# Fitting a helical minibinder to a hydrophobic site with a charged rim

How does a small protein cover a broad hydrophobic surface while accommodating the charges around it? That was the problem posed by this site on the Rpn family recombination-promoting nuclease/putative transposase of Priestia filamentosa, where phenylalanines, leucines and isoleucines lay alongside loops rich in acidic and basic residues.

The target sequence was: MIKRLDLRVDFTFRSLFETHGNESILAAFLNAALRLPEEKKITTVHLLDPPFNQANQEDKRSILDIHARLEDGTRINIEIQLNNKHDMEKRTLYYWSKMYSSQMKEGMDYDELCQTITINIVNFRYLSHINHYHSVFQLSEREEKLLLTDMLEIHFMELPKLLIKWRRKEVDPRED

The 68-residue, three-helix binder began as: MSLREEVREAAEEIFRGDEKDQFYLAALAFLVFAAREARRTGDEEIYREAVRRIRRLLAAWREYKRRR

Here is the predicted structure of the unmutated complex.
């Protein structure tokens, strides 16, 4: 007997990642989502095997977990978050830190570490005081707001806020 | 009905659904972003593939709804 939830998760995954064209679709997604300037547009994305064959089975709340590397070494983790259980900040930092630290190999200097970006696509309103659907968090000095480093970016894309823009026809693949 | 209208209507209905429907919304958003970029850059192969995946996703969601 196949559980209804398990069957639905498996089908959705296959619908997204069934063919070898996944890298091209992922690159297109990232270019749109990150709004990169033309000179920094992503042309090639390498999907990463889970480099830690650890049982991440206990974190069952994330059902889409894409690990990718860009040509400049940047690591990207994309997570779909279905439930707001008040641990989002801790979980996203956990995912970020695992990916960032996974770069470290025997003999590697710390200055060889590359930027790591976690993108959380969430099906709930998360940041109530912000109206835009796409928020980016970085580390800044508390008083002067000086960016410490570009090595960490945590993104939230809030689908409820995005749906409002789709009603206004501001984010529709068919609009010119 | 255009693809744009179909996608918008489906997204609203999926969002109003229960927690188990929410996979489809996130997956749809991902593919829509990819399709929009592919159209902007003129990459017809990627665009057609993204649209094909959108249609398969919506068909799967409609089948799921029909059964419950």
């Amino acid at each position: 007997m196949i559980k209804r939830l398990d069957l639905r998760v498996d089908f959705t995954f296959r619908s997204l990642f069934e063919t070898h064209g996944n890298e091209s679709i992922l690159a297109a997604f990232l270019n749109a989502a990150l709004r990169l300037p033309e000179e920094k547009k992503i042309t090639t994305v390498h999907l990463l095997d889970p480099p830690f064959n650890q049982a991440n089975q206990e974190d069952k709340r994330s059902i889409l977990d894409i690990h990718a590397r860009l040509e400049d070494g940047t690591r990207i983790n994309i997570e779909i978050q279905l439930n707001n259980k008040h641990d989002m900040e801790k979980r996203t930092l956990y995912y970020w830190s695992k990916m960032y630290s996974s770069q470290m190999k025997e003999g590697m200097d710390y200055d060889e570490l590359c930027q790591t970006i976690t993108i959380n696509i969430v099906n709930f309103r998360y940041l109530s005081h912000i109206n835009h659907y796409h928020s980016v968090f970085q580390l800044s000095e508390r008083e002067e707001k000086l960016l410490l480093t570009d090595m960490l970016e945590i993104h939230f894309m809030e689908l409820p806020k995005l749906l409002i823009k789709w009603r206004r026809k501001e984010v529709d693949p068919r609009e010119d | 009905m255009s693809l744009r209208e179909e996608v918008r209507e489906a997204a609203e209905e999926i969002f109003r659904g229960d927690e188990k429907d929410q996979f489809y919304l996130a997956a749809l958003a991902f593919l829509v972003f990819a399709a929009r970029e592919a159209r902007r850059t003129g990459d017809e192969e990627i665009y057609r593939e993204a649209v094909r995946r959108i249609r398969r996703l919506l068909a799967a969601w409609r089948e799921y709804k029909r059964r419950r």

Every structure and outcome here was computed, with no assay behind it. Each trial was compared with the best design up to that point, which we will call the parent sequence.

## Trial 1: F15->Y

We begin in binder helix 1, where F15 rested against target P160 and L163. The binder was changed by F15->Y, and what followed for predicted binding was no net effect. Tyrosine kept both contacts, suggesting that the ring did the work and the hydroxyl added little. The parent sequence stayed.

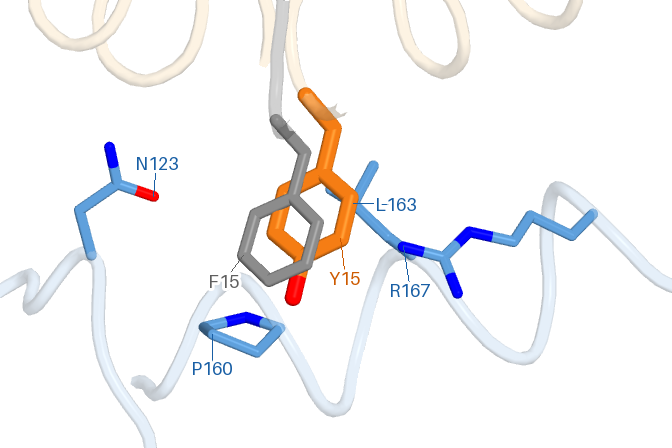
F15->Y beside target P160 and L163, with the old side chain gray, the new one orange and target residues blue. In every panel, a dashed line is a polar contact in that particular model; a bond that most other predictions lack is treated as absent in the text.

## Trial 2: E49->L

Next came E49->L in helix 3, where the glutamate lay against target I25. The resulting binder was predicted to be about as tight as the parent sequence. Leucine touched target G21 as well as I25, but the added hydrophobicity apparently bought little, and E49 remained.

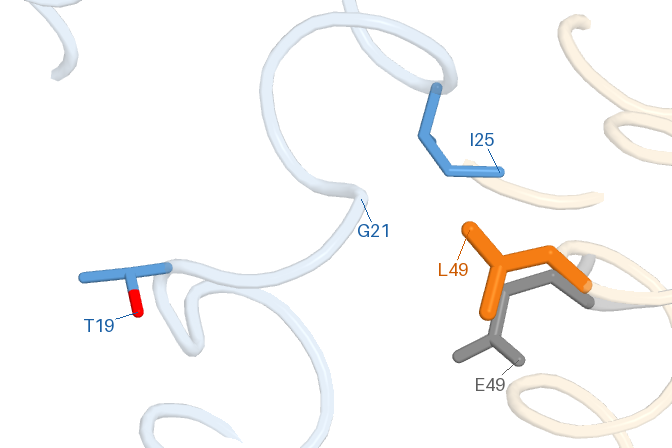
E49->L near target T19, G21 and I25.

## Trial 3: K20->T + F30->M + R39->D

These substitutions all fell in helix 2. K20 touched target R8 and made a backbone hydrogen bond to it, while sitting near the like charge of target R4. F30 met target F17, L26 and F29, and R39 had no stable partner.

The predicted effect was stronger binding, and this became the parent sequence. T20 grazed target V9, D39 had no lasting contact, and M30 kept target F17 and F29 while reaching I78 and I121. Flexible methionine may have fitted the hydrophobic pocket better, and losing lysine may have eased repulsion, but the credit could not be divided.

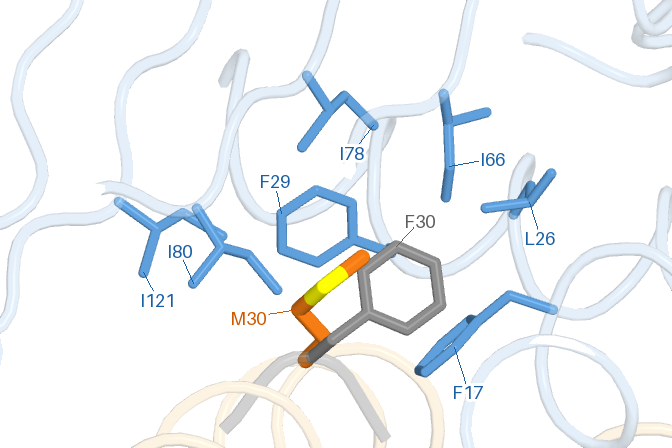
F30->M among target F17, L26, F29, I78 and I121.

## Trial 4: F23->L

In helix 2, F23 nestled among target V9, F13, L64 and L82. According to the model, F23->L likely had no effect on binding. Leucine held all of those but F13, so a smaller hydrophobic side chain seemed sufficient. The parent sequence kept F23.

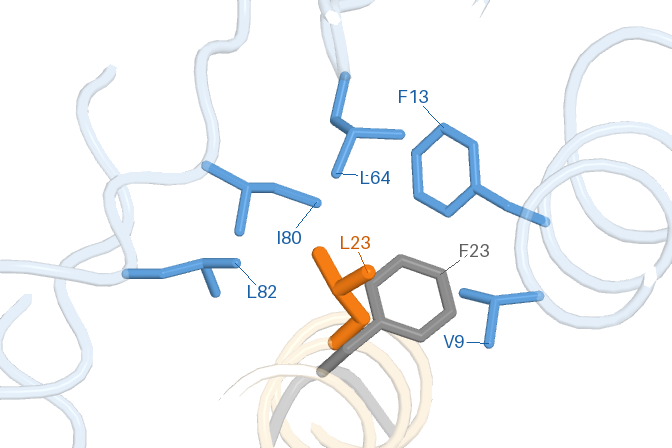
F23->L among target V9, F13, L64 and L82.

## Trial 5: R36->Q

Farther along helix 2, R36 only brushed target W166. Introduced into this binder, R36->Q was a predicted improvement, and it was carried forward.

Glutamine settled against target V171 and D172 and hydrogen-bonded to the D172 backbone. Binder S2 and R4 also gained a hydrogen bond and a salt bridge, respectively, to target E175. The shorter, neutral amide probably suited the distance to this loop and helped hold it against the binder.

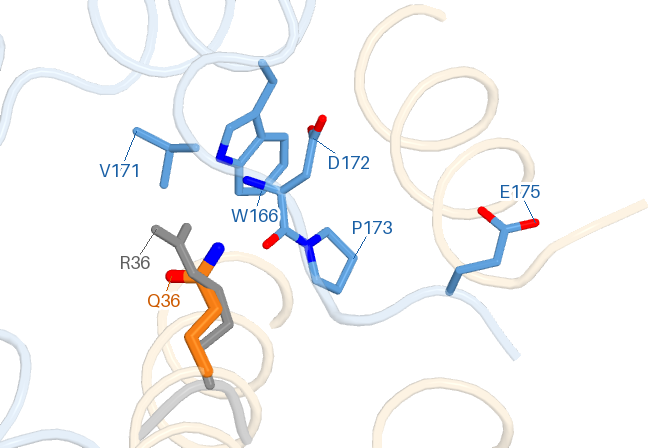
R36->Q beside target W166, V171, D172 and E175.

## Trial 6: L28->Y + A34->I + R40->A

Still in helix 2, L28 leaned on target W166, A34 fitted against target I25, A28 and F29, and R40 skimmed target E38. Together, the substitutions greatly impaired predicted binding and were dropped.

The binder shifted on the target. Y28 and A40 had no stable contacts, while I34 met target F17 and F29. Extra bulk at a close-fitting alanine could have displaced the helix, although no substitution was isolated here.

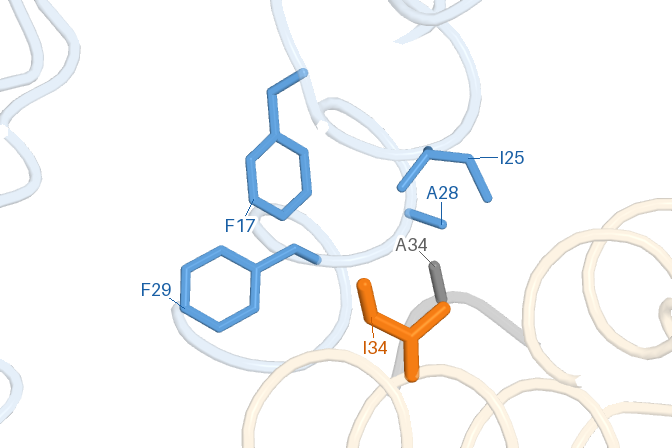
A34->I near target F17, I25, A28 and F29.

## Trial 7: E12->D + A27->V + L31->E

E12 in helix 1 formed a salt bridge with target R167, while A27 and L31 in helix 2 touched target F13 and F17, respectively. All three were changed, and what followed was a large predicted impairment, so none was kept.

D12 preserved the salt bridge, and V27 touched both phenylalanines. E31, however, left target F17 and only grazed I25, and binder M30 lost F17 too. A carboxylate beside a hydrophobic patch is costly to strip of water, which made E31 a plausible cause, though valine may also have crowded the site.

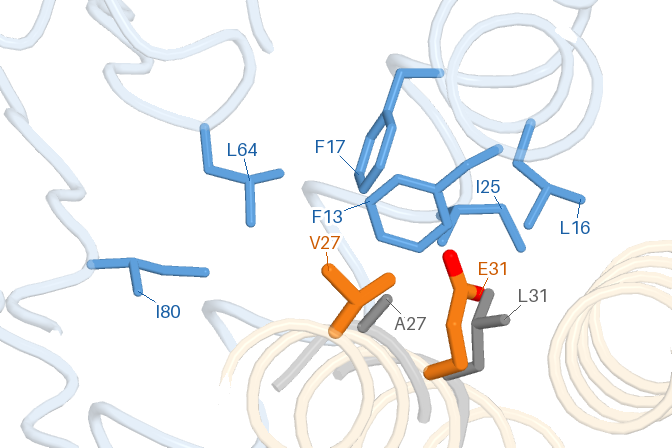
A27->V + L31->E near target F13, L16, F17 and I25.

## Trial 8: R8->K

Binder R8, in helix 1, lay against target W166 and K169 and formed a salt bridge with D172. With R8->K, the binder was predicted to be looser than the parent sequence, which stayed.

Lysine touched target R167 instead, and the salt bridge disappeared. Positive charge alone was apparently insufficient: arginine's flat guanidinium group can lie on a ring while pairing with a carboxylate.

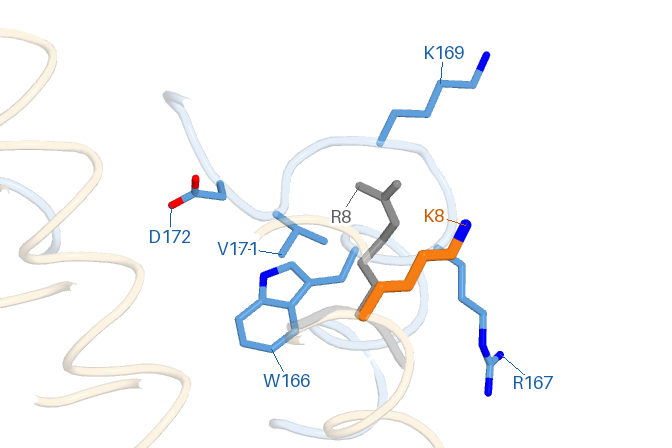
R8->K beside target W166, R167, K169 and D172.

## Trial 9: F33->M + Q36->A + E37->D

In helix 2, F33 sat among target F29, Y133, M157, L162 and V171. Q36 held target V171 and D172, and E37 touched target A28 and N31. The likely effect of these substitutions, as computed, was weaker binding, and they were discarded.

M33 kept target F29 and M157 but traded the others for A32 and A33. A36 lost the loop and its hydrogen bond, and D37 made only glancing contacts. Any of these losses could have contributed.

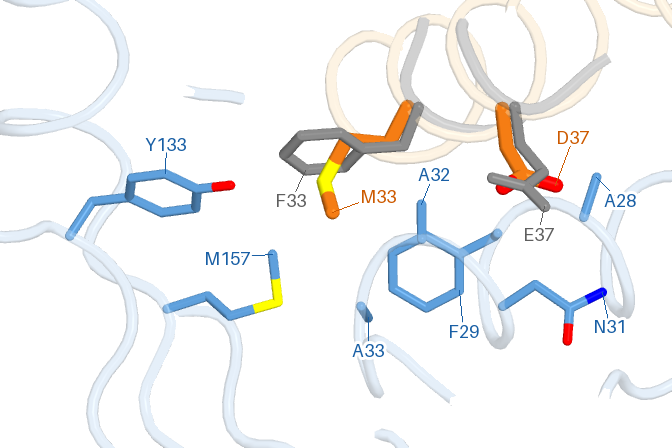
F33->M + E37->D near target A28, F29, N31, Y133 and M157.

## Trial 10: R40->N

Binder R40 made only light contact with target E38. From what the model said, R40->N likely diminished binding, so arginine stayed. Asparagine found no stable partner, and binder S2 and R4 lost contacts with the target loop carrying D172 and E175. The local contacts did not explain this result.

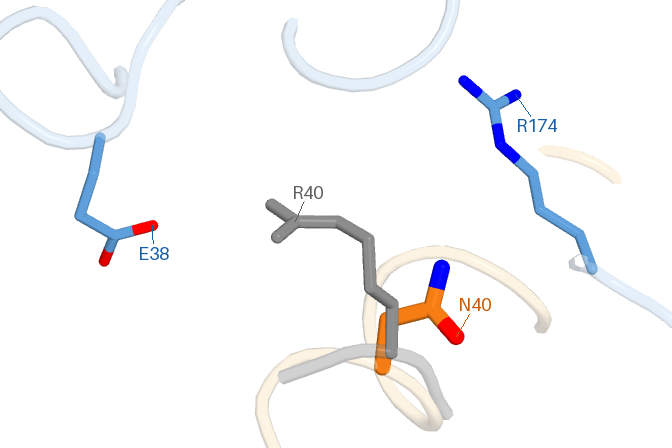
R40->N near target E38 and R174.

## Trial 11: R8->K + I46->V + E49->D

Binder R8 engaged target W166, K169 and D172, while I46 and E49 in helix 3 touched target S24 and I25, respectively. This combination was a predicted setback and was not retained.

V46 and D49 kept their partners, but K8 had no stable contact. Since R8->K had been unfavorable alone, it was the likeliest cause.

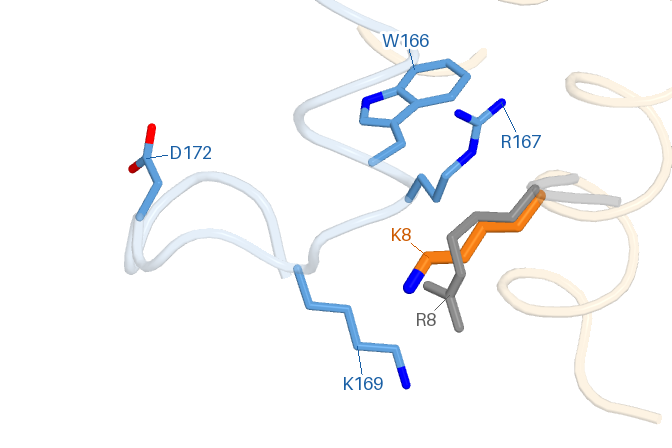
R8->K with target W166, R167, K169 and D172.

## Trial 12: E37->L

E37 in helix 2 rested on target A28 and N31. When introduced, E37->L severely impaired predicted binding, and the parent sequence stood.

Leucine kept both neighbors and added target A32, while binder S2 and R4 lost contacts with target D172 and E175. The local packing did not account for so large a drop. Perhaps this position favored a long, polar or acidic side chain.

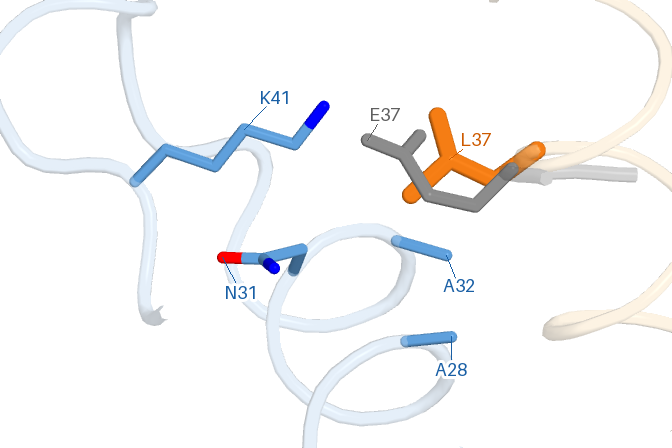
E37->L beside target A28, N31, A32 and K41.

## Trial 13: L28->M

We return to binder L28, which leaned on target W166. It was changed by L28->M, and what followed was a predicted impairment. Methionine scarcely reached the tryptophan, suggesting that branched leucine fitted this ring better than either the longer chain or the earlier tyrosine. L28 stayed.

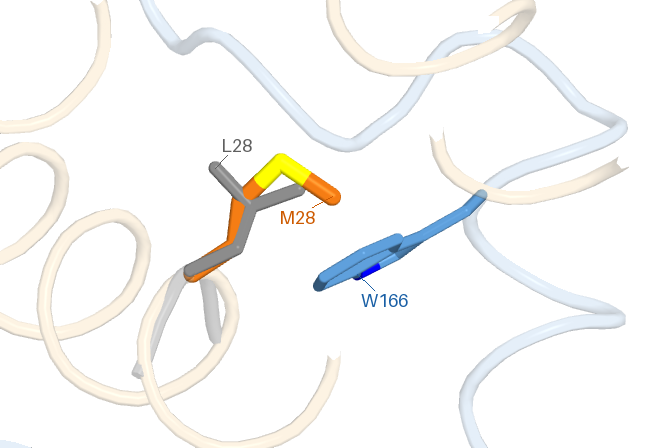
L28->M beside target W166.

## Trial 14: Q22->G

Early in helix 2, Q22 lay against target N123. With Q22->G, the resulting binder was predicted to be tighter, and it became the parent sequence.

Glycine only brushed target L82, N123 and L159, but binder E19 gained a hydrogen bond to target N83. Although glycine usually costs helix stability, removing the side chain may have let this end of the helix seat more comfortably.

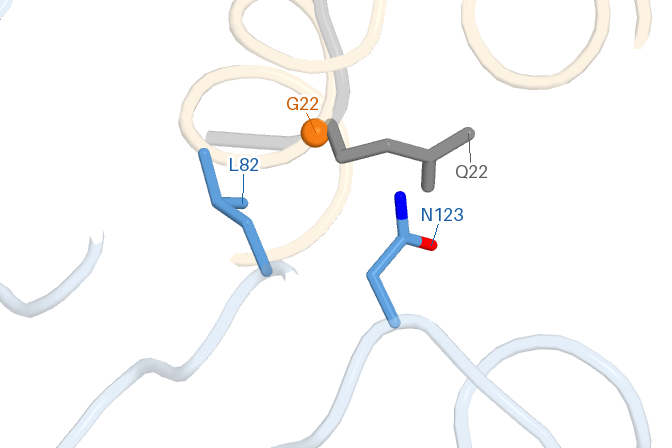
Q22->G near target L82 and N123.

## Trial 15: A29->M

A29, midway along helix 2, lightly touched target L159, L162 and W166. The expected effect of A29->M was binding neither stronger nor weaker, so alanine remained.

Methionine pressed against all three, plus target F29, I121 and M157. There was evidently room, but the cost of ordering a flexible chain may have offset the added packing.

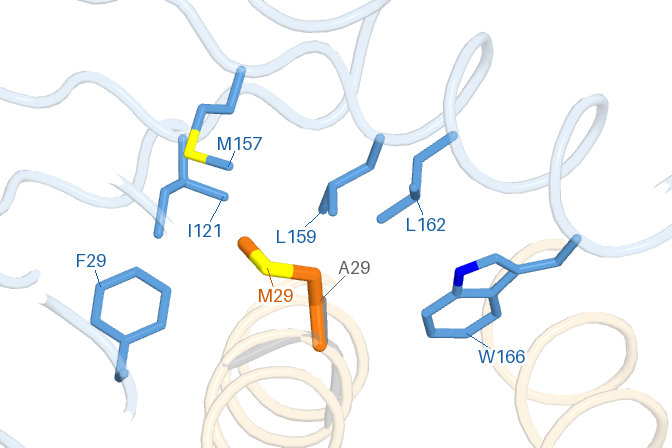
A29->M among target F29, I121, M157, L159, L162 and W166.

## Trial 16: M30->Q

Binder M30 was surrounded by target F13, F17, F29, I78 and I121. According to the model, M30->Q likely diminished binding sharply, and it was rejected.

Glutamine retained only target F29 and I121. It resembles methionine in size, so the probable problem was polarity: these hydrocarbon side chains offered an amide no hydrogen-bonding partner.

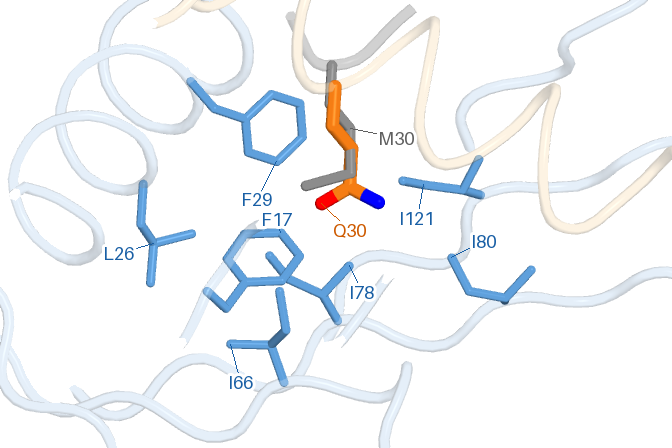
M30->Q among target F17, F29, I78 and I121.

## Trial 17: A27->Q

Binder A27 faced target F13. Introduced here, A27->Q was a predicted setback, and alanine stayed. Glutamine reached target L16 as well as F13, while contacts elsewhere slipped, including the salt bridge from binder R4 to target D172. A larger, polar side chain probably fitted poorly at this close hydrophobic approach.

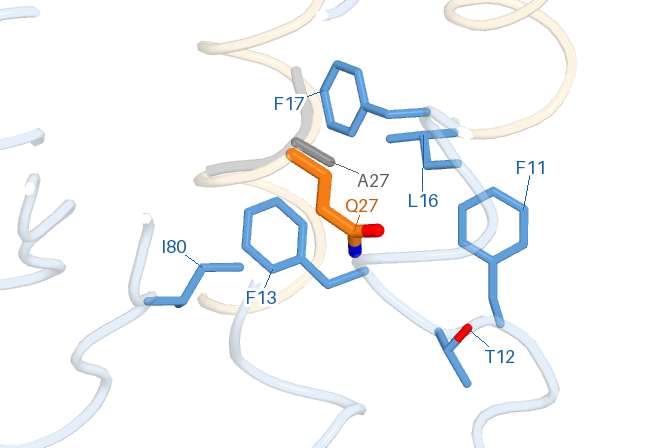
A27->Q near target T12, F13, L16 and F17.

## Trial 18: D43->A + R55->H + L57->Q

D43, in a binder loop, formed a salt bridge with target K41. In helix 3, R55 grazed target D176 and L57 rested on target L16. Together, the substitutions greatly impaired predicted binding and were not kept.

A43 and H55 had no stable contacts, and Q57 met target T12 instead. Losing both a salt bridge and a leucine-to-leucine contact plausibly mattered, though their shares were unresolved.

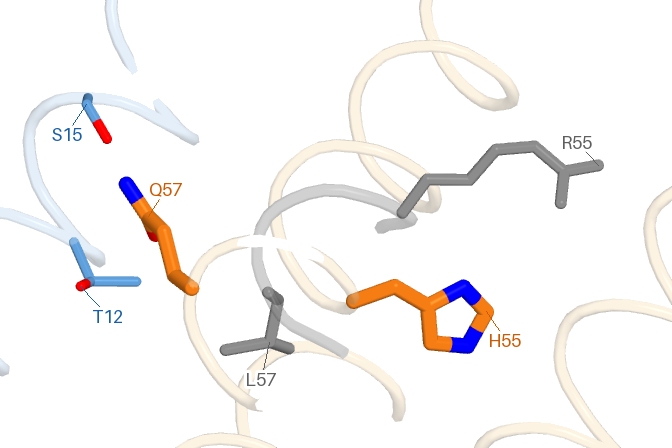
L57->Q + R55->H near target T12 and S15, with the old binder laid onto the new pose.

## The design with K20->T + Q22->G + F30->M + R36->Q + R39->D

The best design came from trial 14 and included the substitutions of trials 3 and 5. It was predicted to bind far better than the start, with a confidently modelled interface.

Its sequence was: MSLREEVREAAEEIFRGDETDGFYLAALAMLVFAAQEADRTGDEEIYREAVRRIRRLLAAWREYKRRR

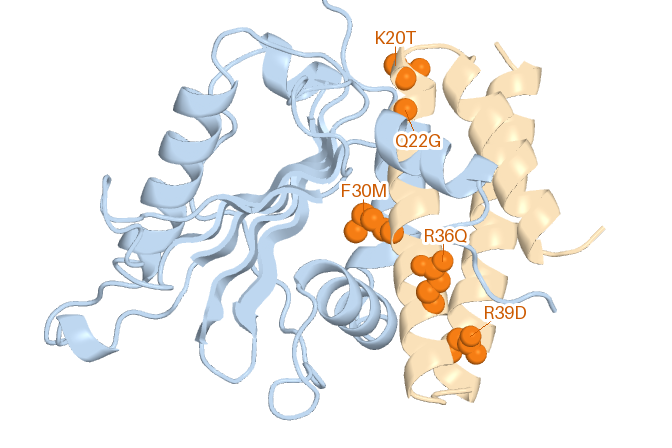
The final complex, with the target pale blue, the binder pale orange and side chains that differ from the start as orange spheres.

So what did this target want? The predictions favored a hydrophobic face on binder helix 2. That meant methionine at 30 in the pocket of target F17, F29, I78 and I121, phenylalanine or leucine at 23, and leucine at 28. Alanine suited position 27. Binder L31, F33 and A34 completed the face, although they were changed only in combinations.

Around it, the predictions favored well-placed polar groups: arginine at 8 by target W166 and D172, glutamine at 36 for the D172 backbone, and retention of E37 and R40. Glycine was preferred to glutamine at 22. On less direct evidence, they also favored keeping binder D43 by target K41 and binder L57 on target L16.

They disfavored polar side chains on the hydrophobic face, lysine in place of binder R8, leucine at 37, and probably added bulk at 27 and 34. Extra contact alone, as at binder positions 29 and 49, brought no predicted gain.